Target: Peptidyl-prolyl cis-trans isomerase MSQVKENNTVKVNYTGKLSDGQIFDSSEGREPLEFTLGQGQLIPGFEKGVLDMKLNEKKTITIPKEEAYGEIHEQLKQEVNKADLPQDMKPEVGMGLVSKSPEGQERNLRVIEVKEDSIVVDGNHPLAGKDLIFDLEVVEIKDAEVAK
Starting nanobody, the first baseline, with both chains numbered sequentially: QVQLVESGGGLVQAGDSLRLSCAASGRGFSTQSMGWFRQALGKEREFVAVIFSIGGSTYYTDSVKGRFTISRDNAKNTVYLQMNSLKPEDTAVYYCARYRPLRNYPFLDPKAYDYWGQGTQVTVSS

The two are predicted to dock like this:
């Protein structure tokens, strides 16, 4: 019986959930997710979970945060003086900012607190600090392409 | 097959407002994070805003902060972009897209998105 191996291209149905059952992503209403293992295009824990699955196998995996979006980093929470904000900005809790560093890298920050003279922003990914649970189904396995 | 269809674009004057809509077909809309990108003539497609399915968190590029609001109506399978105080610099084709959290790309990067609409033109004259 064929099993998923490195360099295979596969099609996978999935439902991604948090530990409380909230669904954060699903292939429902979309074509199955197609990808080739070993290319680093997906989060590492997902690729590991699909490895060695058989065609039509259904499996539930838990991806630890280290193999997903990582830990929450408190150092990515920063206090910013309101005097340093654009003059027209009215900061509100929940407001997200995307800014560029001097090197041109884009950064995402979310306002988590508004104080009298400052705000607190959080640069963590929304899924940081969370273990991810996936219900998986392999629906197609294709061997590695010789020309590619 | 899922399709995303943008509407609500047009020609407006600086300072005007427009509301863009993106209708999604298929199931599972309420569990999907949705974004808006734009592409001005001769430029790369750039991130405008995203709304996440969990928690309803939103993020906006700096140039639209305070002027644009992304929202969603899960009952209608629709995401919106309310654009106020439009400027000539906002002139672009606006695209709706679905974010795929599994991809190893930031949500600011178009490569993190798997389904795209056809786009709707917004032209802001001075």
């Amino acid at each position: 019986m064929s099993q998923v191996k490195e360099n295979n291209t596969v099609k996978v149905n999935y439902t991604g959930k948090l530990s409380d059952g909230q669904i954060f992503d699903s292939s429902e209403g979309r074509e199955p997710l197609e990808f080739t293992l070993g290319q680093g295009q997906l989060i590492p824990g997902f690729e590991k979970g699909v490895l060695d699955m058989k065609l039509n196998e259904k499996k539930t995996i838990t991806i630890p945060k280290e193999e997903a979006y990582g830990e929450i980093h408190e150092q990515l929470k920063q206090e910013v003086n309101k005097a340093d904000l654009p003059q027209d900005m009215k900061p509100e809790v929940g407001m997200g900012l995307v800014s560029k560093s001097p090197e041109g890298q884009e950064r995402n920050l979310r306002v988590i607190e508004v104080k009298e003279d400052s705000i607190v922003v959080d640069g963590n990914h929304p899924l940081a600090g969370k273990d991810l649970i996936f219900d998986l189904e392999v629906v197609e396995i294709k061997d590695a392409e010789v020309a590619k | 097959q899922v399709q995303l269809v943008e509407s609500g674009g047009g020609l407006v004057q600086a300072g005007d407002s427009l509301r863009l809509s993106c209708a999604a077909s298929g199931r599972g809309f309420s569990t999907q994070s949705m974004g808006w990108f734009r592409q001005a003539l001769g430029k790369e497609r750039e991130f405008v805003a995203v709304i996440f399915s969990i928690g309803g968190s939103t993020y906006y590029t700096d140039s639209v902060k305070g002027r644009f609001t992304i929202s969603r109506d899960n009952a209608k399978n629709t995401v919106y972009l309310q654009m106020n105080s439009l400027k000539p610099e906002d002139t672009a084709v606006y695209y709706c897209a679905r974010y795929r959290p599994l991809r190893n790309y930031p949500f600011l990067d178009p490569k993190a998105y798997d389904y795209w609409g056809q786009g709707t033109q917004v032209t802001v004259s001075s």

Every structure here is a computed model, and every outcome comes from comparing a prediction model's interface scores between designs; nothing was measured.

## Design 1

Q: Tyr99 sits in CDR3 and hydrogen-bonds to the target's His125. What does the edit Tyr99→Leu do?

A: The design ranks worse, so the baseline stays. Leu99 has no reliably modelled position. A likely reason is that leucine's side chain cannot hydrogen-bond, so the link to His125 has no replacement.

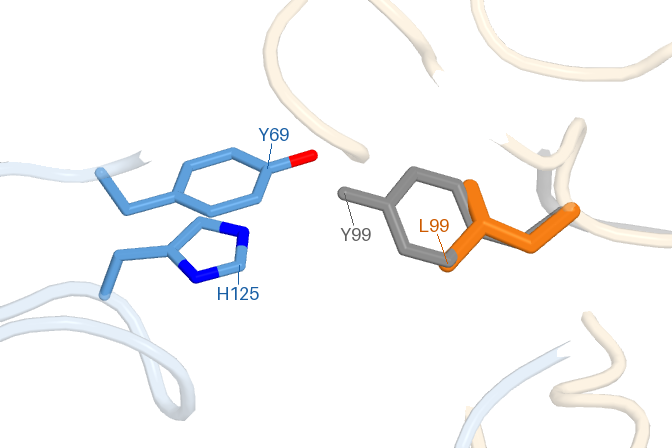
Tyr99→Leu near the target's Tyr69 and His125, with the variant laid onto the earlier pose; old side chain gray, new one orange, target residues blue. The close-ups each come from a single predicted structure, whose polar contacts are dashed; only those that persist from model to model count as bonds in the text.

## Design 2

Q: Leu102, also in CDR3, packs against the target's Tyr14, Ile43, Phe46 and Phe134, while its backbone pairs with that of Ile43. How does Leu102→Phe fare?

A: It is predicted to bind worse than the baseline, which is kept. The model gives Phe102 no dependable placement. Phenylalanine is just as greasy but bulkier, so the likely problem is size.

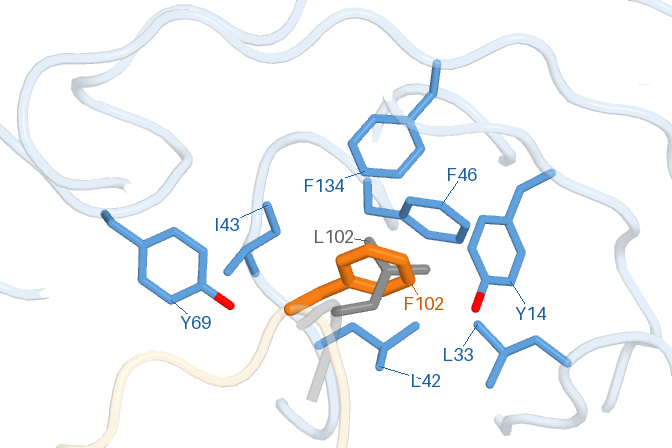
Leu102→Phe, with the target's Tyr14, Leu33, Leu42, Ile43, Phe46, Tyr69 and Phe134.

## Design 3

Q: Three edits come together: Thr58→Ser and Tyr59→Gln in CDR2, and Leu108→Asn in CDR3. Thr58 pairs backbone to backbone with the target's Gly96. Tyr59 covers Gly96, Asn108, Leu109, Arg110 and Pro126, and Leu108 packs on Val98 and Glu106. What follows?

A: The design ranks level with the baseline, and none of the edits is kept. Gln59 retains only Asn108, Ser58 merely grazes Gly96, and Asn108 of the binder finds no lasting partner. Phe47 and Tyr60 of the framework also lose their contacts. One gain, a hydrogen bond from Arg100's side chain to the backbone of the target's Ser26, may offset part of this, but the contacts don't really explain the tie.

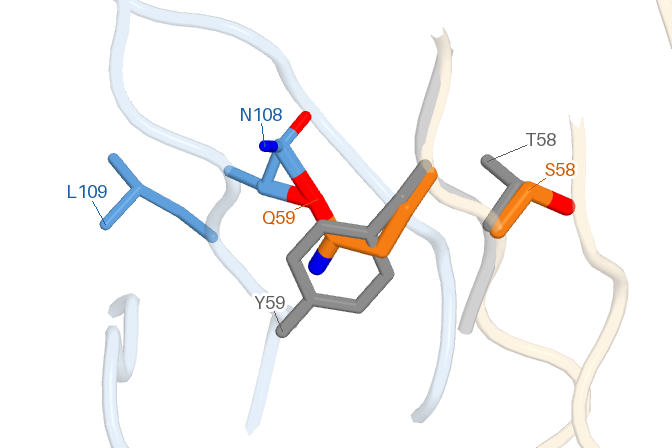
Tyr59→Gln and Thr58→Ser, with the target's Asn108 and Leu109 and the old binder laid onto the new pose.

## Design 4

Q: Now four edits: Ile54→Leu and Ser57→Gly in CDR2, Leu102→Asp and Asn104→Arg in CDR3. Ile54 packs on the target's Gln22, Ile23 and Phe24, and Ser57 lightly touches Arg110. Leu102 fills its greasy site as before; Asn104 pairs with the backbone of Gln41 and packs on Leu42. Better or worse?

A: Worse, and the baseline is unchanged. None of the four new residues is placed with confidence. Asp102 would put a charge among mostly greasy side chains, which probably costs something, but the design cannot separate the four edits.

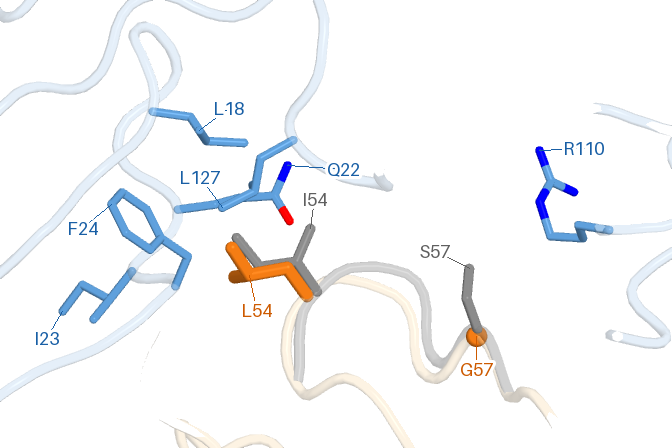
Ile54→Leu and Ser57→Gly, with the target's Leu18, Gln22, Ile23, Phe24, Arg110 and Leu127 and the variant laid onto the earlier pose.

## Design 5

Q: Thr31→Arg in CDR1 is joined by Asp114→Val in CDR3. Thr31 packs on the target's Ile23, and Asp114 forms a salt bridge with Arg30. What happens?

A: This design ranks worse than the baseline and is dropped. Neither new residue has a trustworthy pose. Uncharged valine cannot keep a salt bridge with Arg30, a plausible part of the loss, though Arg31 may share the blame.

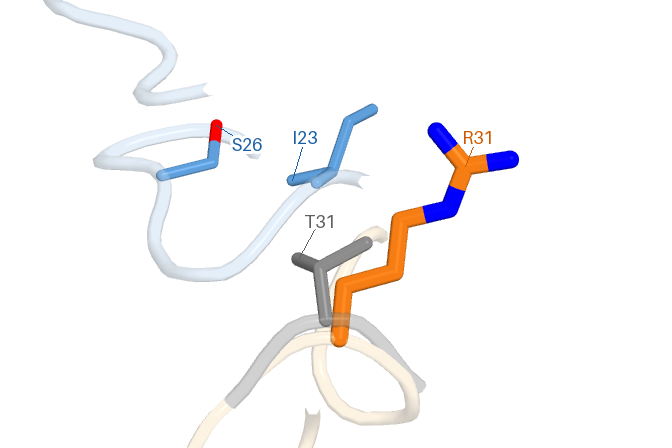
Thr31→Arg, with the target's Ile23 and Ser26.

## Design 6

Q: Tyr115, late in CDR3, packs on the target's Arg30, and its side chain hydrogen-bonds to the backbone of Glu31. What does Tyr115→Asp do?

A: It is predicted to bind better, and Asp115 enters the baseline. Yet the contacts shrink: Asp115 only grazes Arg30, and the bond to Glu31 is gone. Having a negative charge near a positive one may help, but the contacts alone would not suggest a gain.

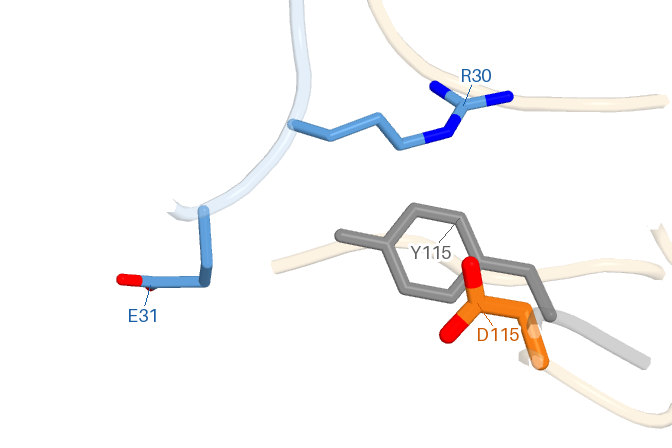
Tyr115→Asp, with the target's Arg30 and Glu31.

## Design 7

Q: Ile54→Leu returns, this time alone. In the current baseline Ile54 packs on the target's Leu18, Gln22, Ile23 and Phe24. Does the swap matter?

A: Hardly: the design ranks about even, and Ile54 stays. Leu54 keeps Leu18, Gln22 and Phe24 but loses Ile23, while Tyr59 lets go of Arg110. The two side chains are alike in size and greasiness, which probably explains the tie.

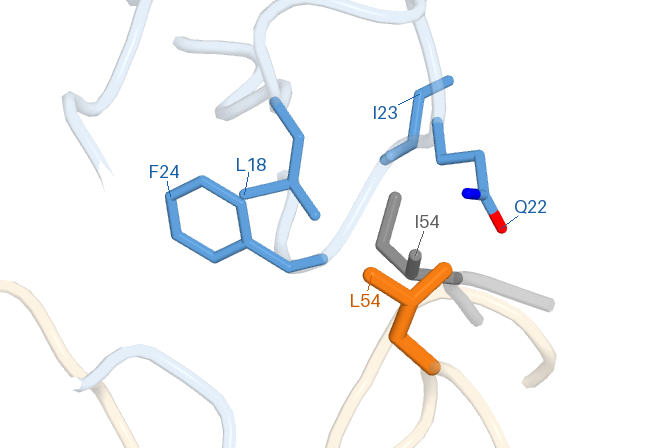
Ile54→Leu, with the target's Leu18, Gln22, Ile23 and Phe24.

## Design 8

Q: Ser57→Ile in CDR2 is combined with Leu108→Tyr and Asp115→Tyr in CDR3. Ser57 lightly touches the target's Gly94 and Arg110, Leu108 packs on Val98 and Glu106, and Asp115 grazes Arg30. How does the trio rank?

A: Far better than the baseline, and all three edits are carried forward, so position 115 is tyrosine again. Ile57 packs on Arg110. Tyr108 keeps both of its neighbors and adds a side-chain hydrogen bond to the backbone of Glu106. Tyr115 regains Arg30 and the backbone of Glu31. Larger side chains that cover more of the target are a likely reason, but no single edit can claim the gain.

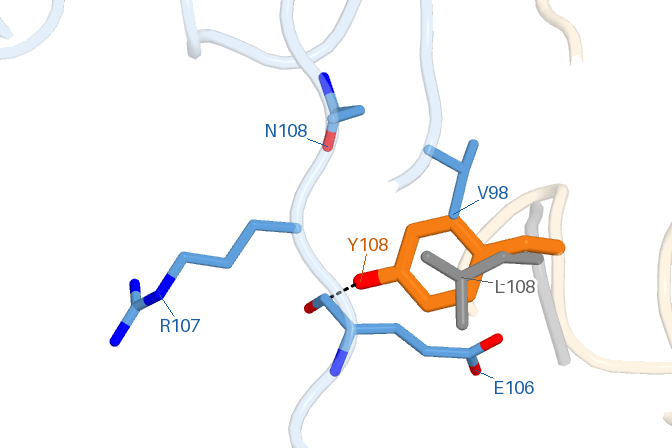
Leu108→Tyr, with the target's Val98, Glu106, Arg107 and Asn108.

## Design 9

Q: Asp109, in CDR3, has no lasting contact with the target. What does Asp109→Ser change?

A: Little: it ranks level with the baseline, which keeps Asp109. Ser109 makes no steady contact either, which fits the tie. Elsewhere, Arg27 loses its salt bridge with the target's Glu28.

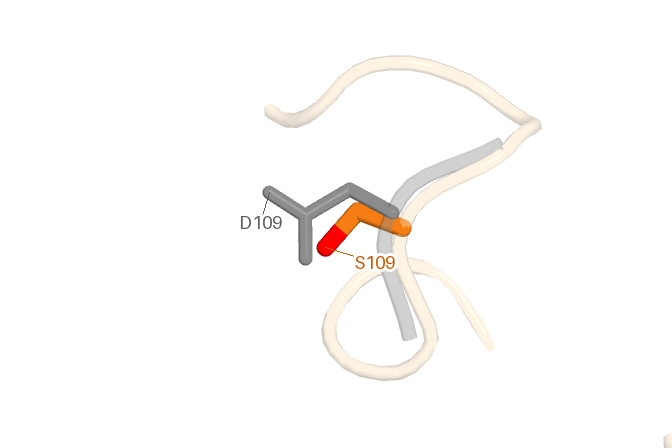
Asp109→Ser, with no target residue close enough to be drawn.

## Design 10

Q: Gly56→Arg in CDR2 joins Leu102→Ile and Asp109→Ser in CDR3. Gly56 grazes the target's Gly94, and Asp109 touches nothing steadily. Leu102 packs on Tyr14, Leu33, Ile43, Phe46 and Phe134, with backbone hydrogen bonds to Ile43 and Tyr69. What is the result?

A: Another tie, with no edit kept. Ile102 stays in the greasy site, trading Ile43 for Leu42 in its packing and losing the bond to Tyr69. Arg56 only brushes Val93 and Gly94. Asp114's salt bridge with Arg30 and Tyr115's bond to Glu31 disappear, while Gln32 now packs on Arg30. Isoleucine's similar size and greasiness may help hold the ranking level, though the lost contacts are left unexplained.

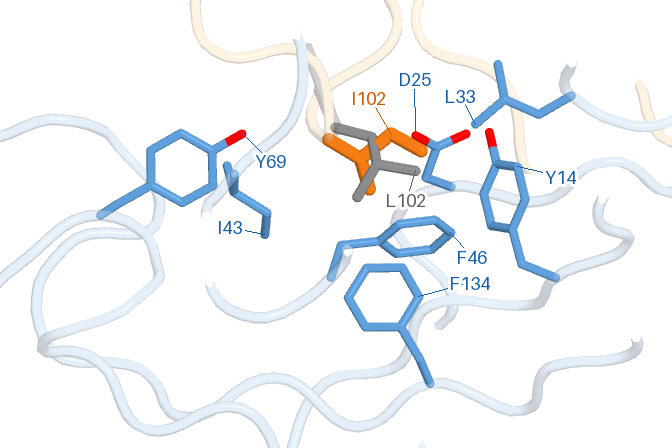
Leu102→Ile, with the target's Tyr14, Asp25, Leu33, Ile43, Phe46, Tyr69 and Phe134.

## Design 11

Q: Arg27→Val in CDR1 is paired with Ile54→Leu in CDR2. Arg27 forms a salt bridge with the target's Glu28; Ile54 packs on Leu18, Gln22 and Phe24. Which way does this go?

A: The pair is predicted to bind worse, and the baseline stands. Leu54 keeps all three neighbors, whereas Val27 packs on Gly29 instead of pairing with Glu28. Losing that charge pair is the likelier cause, since Ile54→Leu alone was neutral on an earlier baseline. Doubt remains, because design 9 lost the same salt bridge without falling.

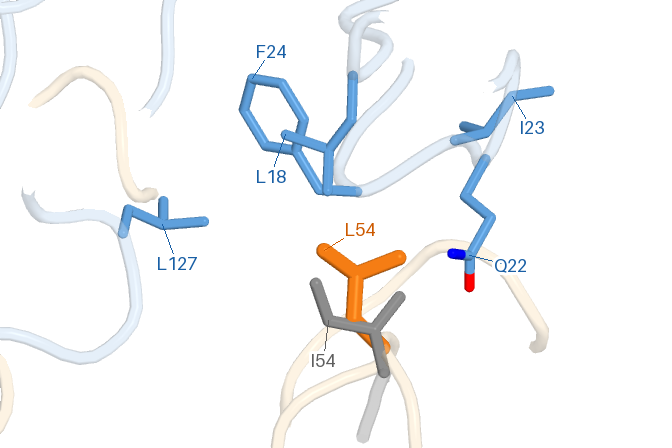
Ile54→Leu, with the target's Leu18, Gln22, Ile23, Phe24 and Leu127.

## Design 12

Q: Gly28→Arg in CDR1 comes with Pro101→Leu and Asn104→Tyr in CDR3. Gly28 grazes the target's Glu28. Pro101 packs on Phe24 and Asp25, and its backbone hydrogen-bonds to Tyr69. Asn104 pairs with the backbone of Gln41 and packs on Gln41 and Leu42. What do they do together?

A: The design ranks far worse and is discarded. None of the new residues has a settled position in the model. All three are larger than those they replace, so crowding is possible, but the blame cannot be divided.

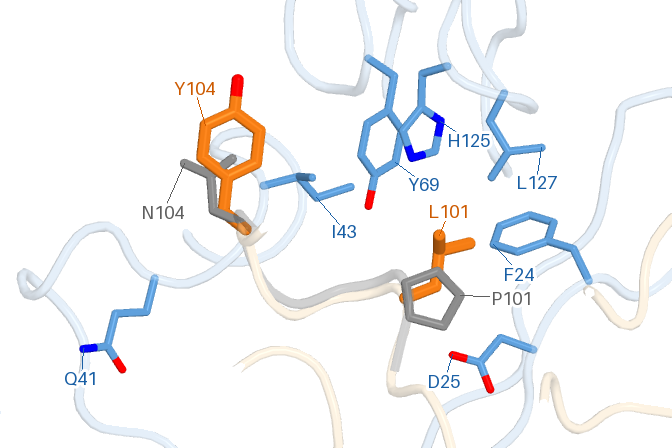
Pro101→Leu and Asn104→Tyr, with the target's Phe24, Asp25, Gln41, Ile43, Tyr69, His125 and Leu127.

## Design 13

Q: The edits are Ser33→Pro in CDR1, Phe52→Leu in CDR2 and Tyr108→Trp in CDR3. Ser33 grazes the target's Phe24, and Phe52 packs on Pro126. Tyr108 packs on Val98 and Glu106 and bonds to the latter's backbone. Does the design move?

A: Not noticeably; it ranks on a par with the baseline, which is retained. Trp108 gives up the hydrogen bond but spreads over Val98, Glu106, Arg107 and Asn108. Pro33 packs on Asp25, and Leu52 keeps Pro126. Elsewhere, Thr58 loses its backbone bond with Gly94. Tryptophan's broad aromatic surface may make up for the lost bond.

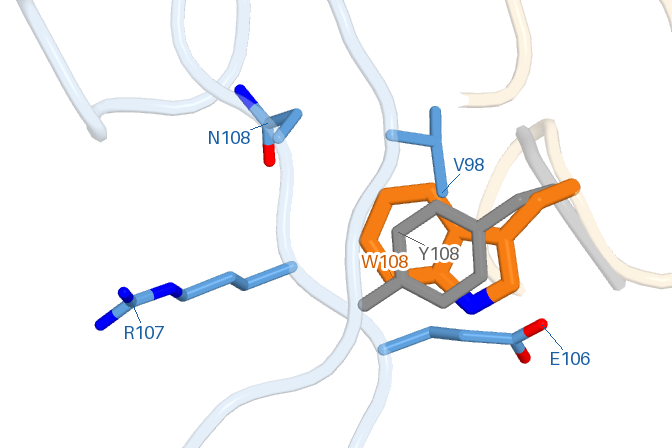
Tyr108→Trp, with the target's Val98, Glu106, Arg107 and Asn108.

## Design 14

Q: Four edits arrive: Gly55→Asp and Gly56→Arg in CDR2, Arg98→Gln and Asp109→Ser in CDR3. Gly55 and Asp109 have no steady contact, and Gly56 grazes the target's Gly94. Arg98 sits near Arg30, positive beside positive. What is the outcome?

A: The design ranks better, and all four edits join the baseline. Asp55 hydrogen-bonds to Gln22 through both backbone and side chain, despite lying near the like-charged Asp20. Gln98 hydrogen-bonds to Arg30. Removing the repulsion between two arginines probably helps, even though Asp114 loses its salt bridge. Arg56 and Ser109 add little visible contact, but the four are not tested apart.

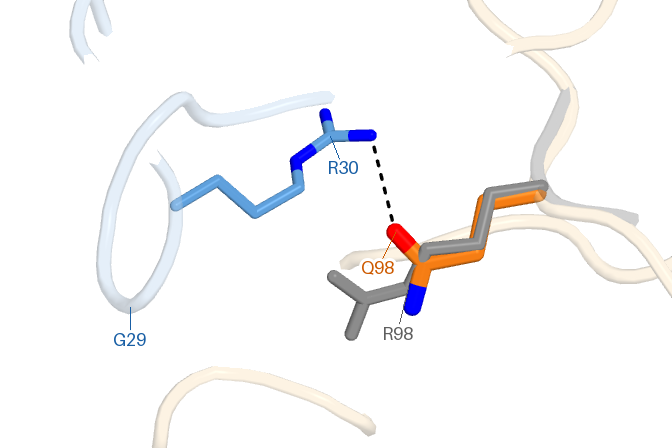
Arg98→Gln, with the target's Gly29 and Arg30.

## Design 15

Q: Arg56→Asp in CDR2 is combined with Gln98→Arg and Leu102→Ile in CDR3. Arg56 grazes the target's Gly94, Gln98 hydrogen-bonds to Arg30, and Leu102 packs on Tyr14, Ile43, Phe46 and Phe134. What now?

A: It is predicted to bind worse, so the baseline holds. Arg98 packs on Arg30 but restores the like-charge contact, a probable cost. Asp56 touches nothing steadily, and Ile102 swaps Ile43 for Leu33 and Leu42. Asp55 loses both bonds to Gln22, while Tyr99 gains one to His125. The edits' shares cannot be separated.

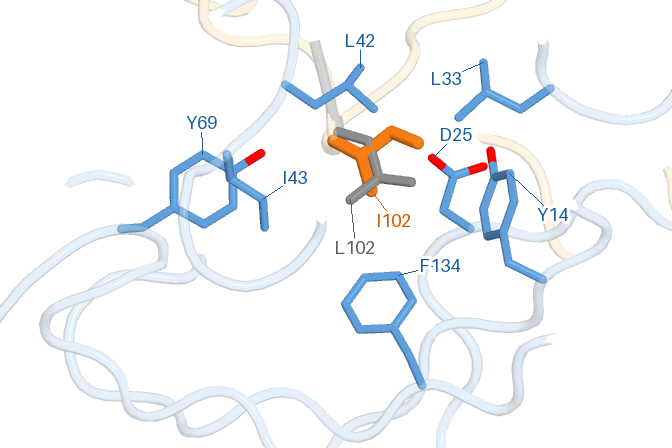
Leu102→Ile, with the target's Tyr14, Asp25, Leu33, Leu42, Ile43, Tyr69 and Phe134.

## Design 16

Q: Ile54→Val in CDR2 is paired with Leu102→Thr in CDR3. Ile54 packs on the target's Gln22 and Phe24; Leu102 fills its greasy site and pairs with the backbone of Ile43. How does the pair do?

A: It ranks better, and both edits are adopted. Val54 packs on Leu18, Gln22 and Phe24. Thr102 keeps Phe46, Phe134 and the backbone pairing, and reaches Asp25 with hydrogen bonds from both backbone and side chain. Asn104's side chain also bonds to the backbone of Gly40. Threonine's small, polar side chain probably suits a site with Asp25 at hand, though Val54 may contribute.

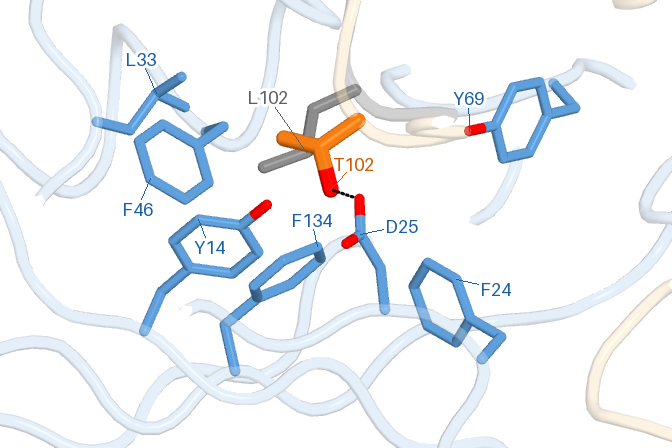
Leu102→Thr, with the target's Tyr14, Phe24, Asp25, Leu33, Phe46, Tyr69 and Phe134.

## Design 17

Q: Asp55→Asn in CDR2 joins Gln98→Arg in CDR3. Asp55 hydrogen-bonds twice to the target's Gln22 while lying near Asp20; Gln98 bonds to and packs on Arg30. What is the effect?

A: The design ranks far worse, and the baseline is untouched. Asn55 only grazes Gln22, and Arg98 again sets positive against positive at Arg30, a likely part of the loss. New hydrogen bonds from Ser53 to the backbone of Phe24 and from Tyr99 to His125 do not rescue it. The two edits are not separated.

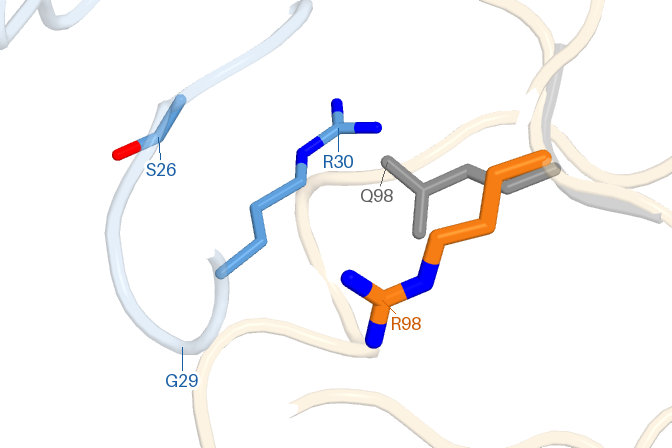
Gln98→Arg, with the target's Ser26, Gly29 and Arg30.

## The best design

Design 16 is the overall best, predicted to bind far better than the start. It carries Ile54→Val, Gly55→Asp, Gly56→Arg, Ser57→Ile, Arg98→Gln, Leu102→Thr, Leu108→Tyr and Asp109→Ser.

Final nanobody: QVQLVESGGGLVQAGDSLRLSCAASGRGFSTQSMGWFRQALGKEREFVAVIFSVDRITYYTDSVKGRFTISRDNAKNTVYLQMNSLKPEDTAVYYCAQYRPTRNYPFYSPKAYDYWGQGTQVTVSS

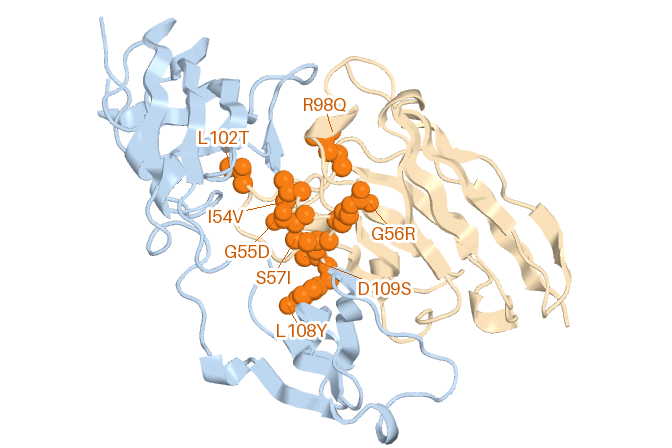
The whole final complex, with the target pale blue, the binder pale orange, and side chains that differ from the start as orange spheres.

## What this target wants from a binder

Q: Which positions carry the interface, and what should fill them?

A: The predictions favor a small, greasy residue at 54, against Leu18, Gln22 and Phe24; isoleucine and leucine tie there, and valine appears in the best design. Beside it, Asp55 can bond to Gln22 and Ile57 can cover Arg110. Position 102 takes leucine or threonine; phenylalanine alone ranks worse. Near Arg30, neutral Gln98 looks preferable to arginine, which returns only in joint edits that lose. Tyr108 suits the surface around Val98 and Glu106, though tryptophan ties in a joint edit. Position 115 stays open: aspartate won alone, then tyrosine returned within a winning trio.

In the best model, the backbones of Thr58, Tyr60 and Asp62 pair with Gly94, Gly96 and Val98, so that edge is worth preserving.

Q: What should be avoided?

A: Extra bulk at 102, and positive charge facing Arg30. Charge at 102 and larger residues at 101 and 104 are also suspect, but only from joint edits. Tyr99→Leu ranked worse in the starting design, yet Tyr99 has no steady contact in the best one, so its role is unsettled.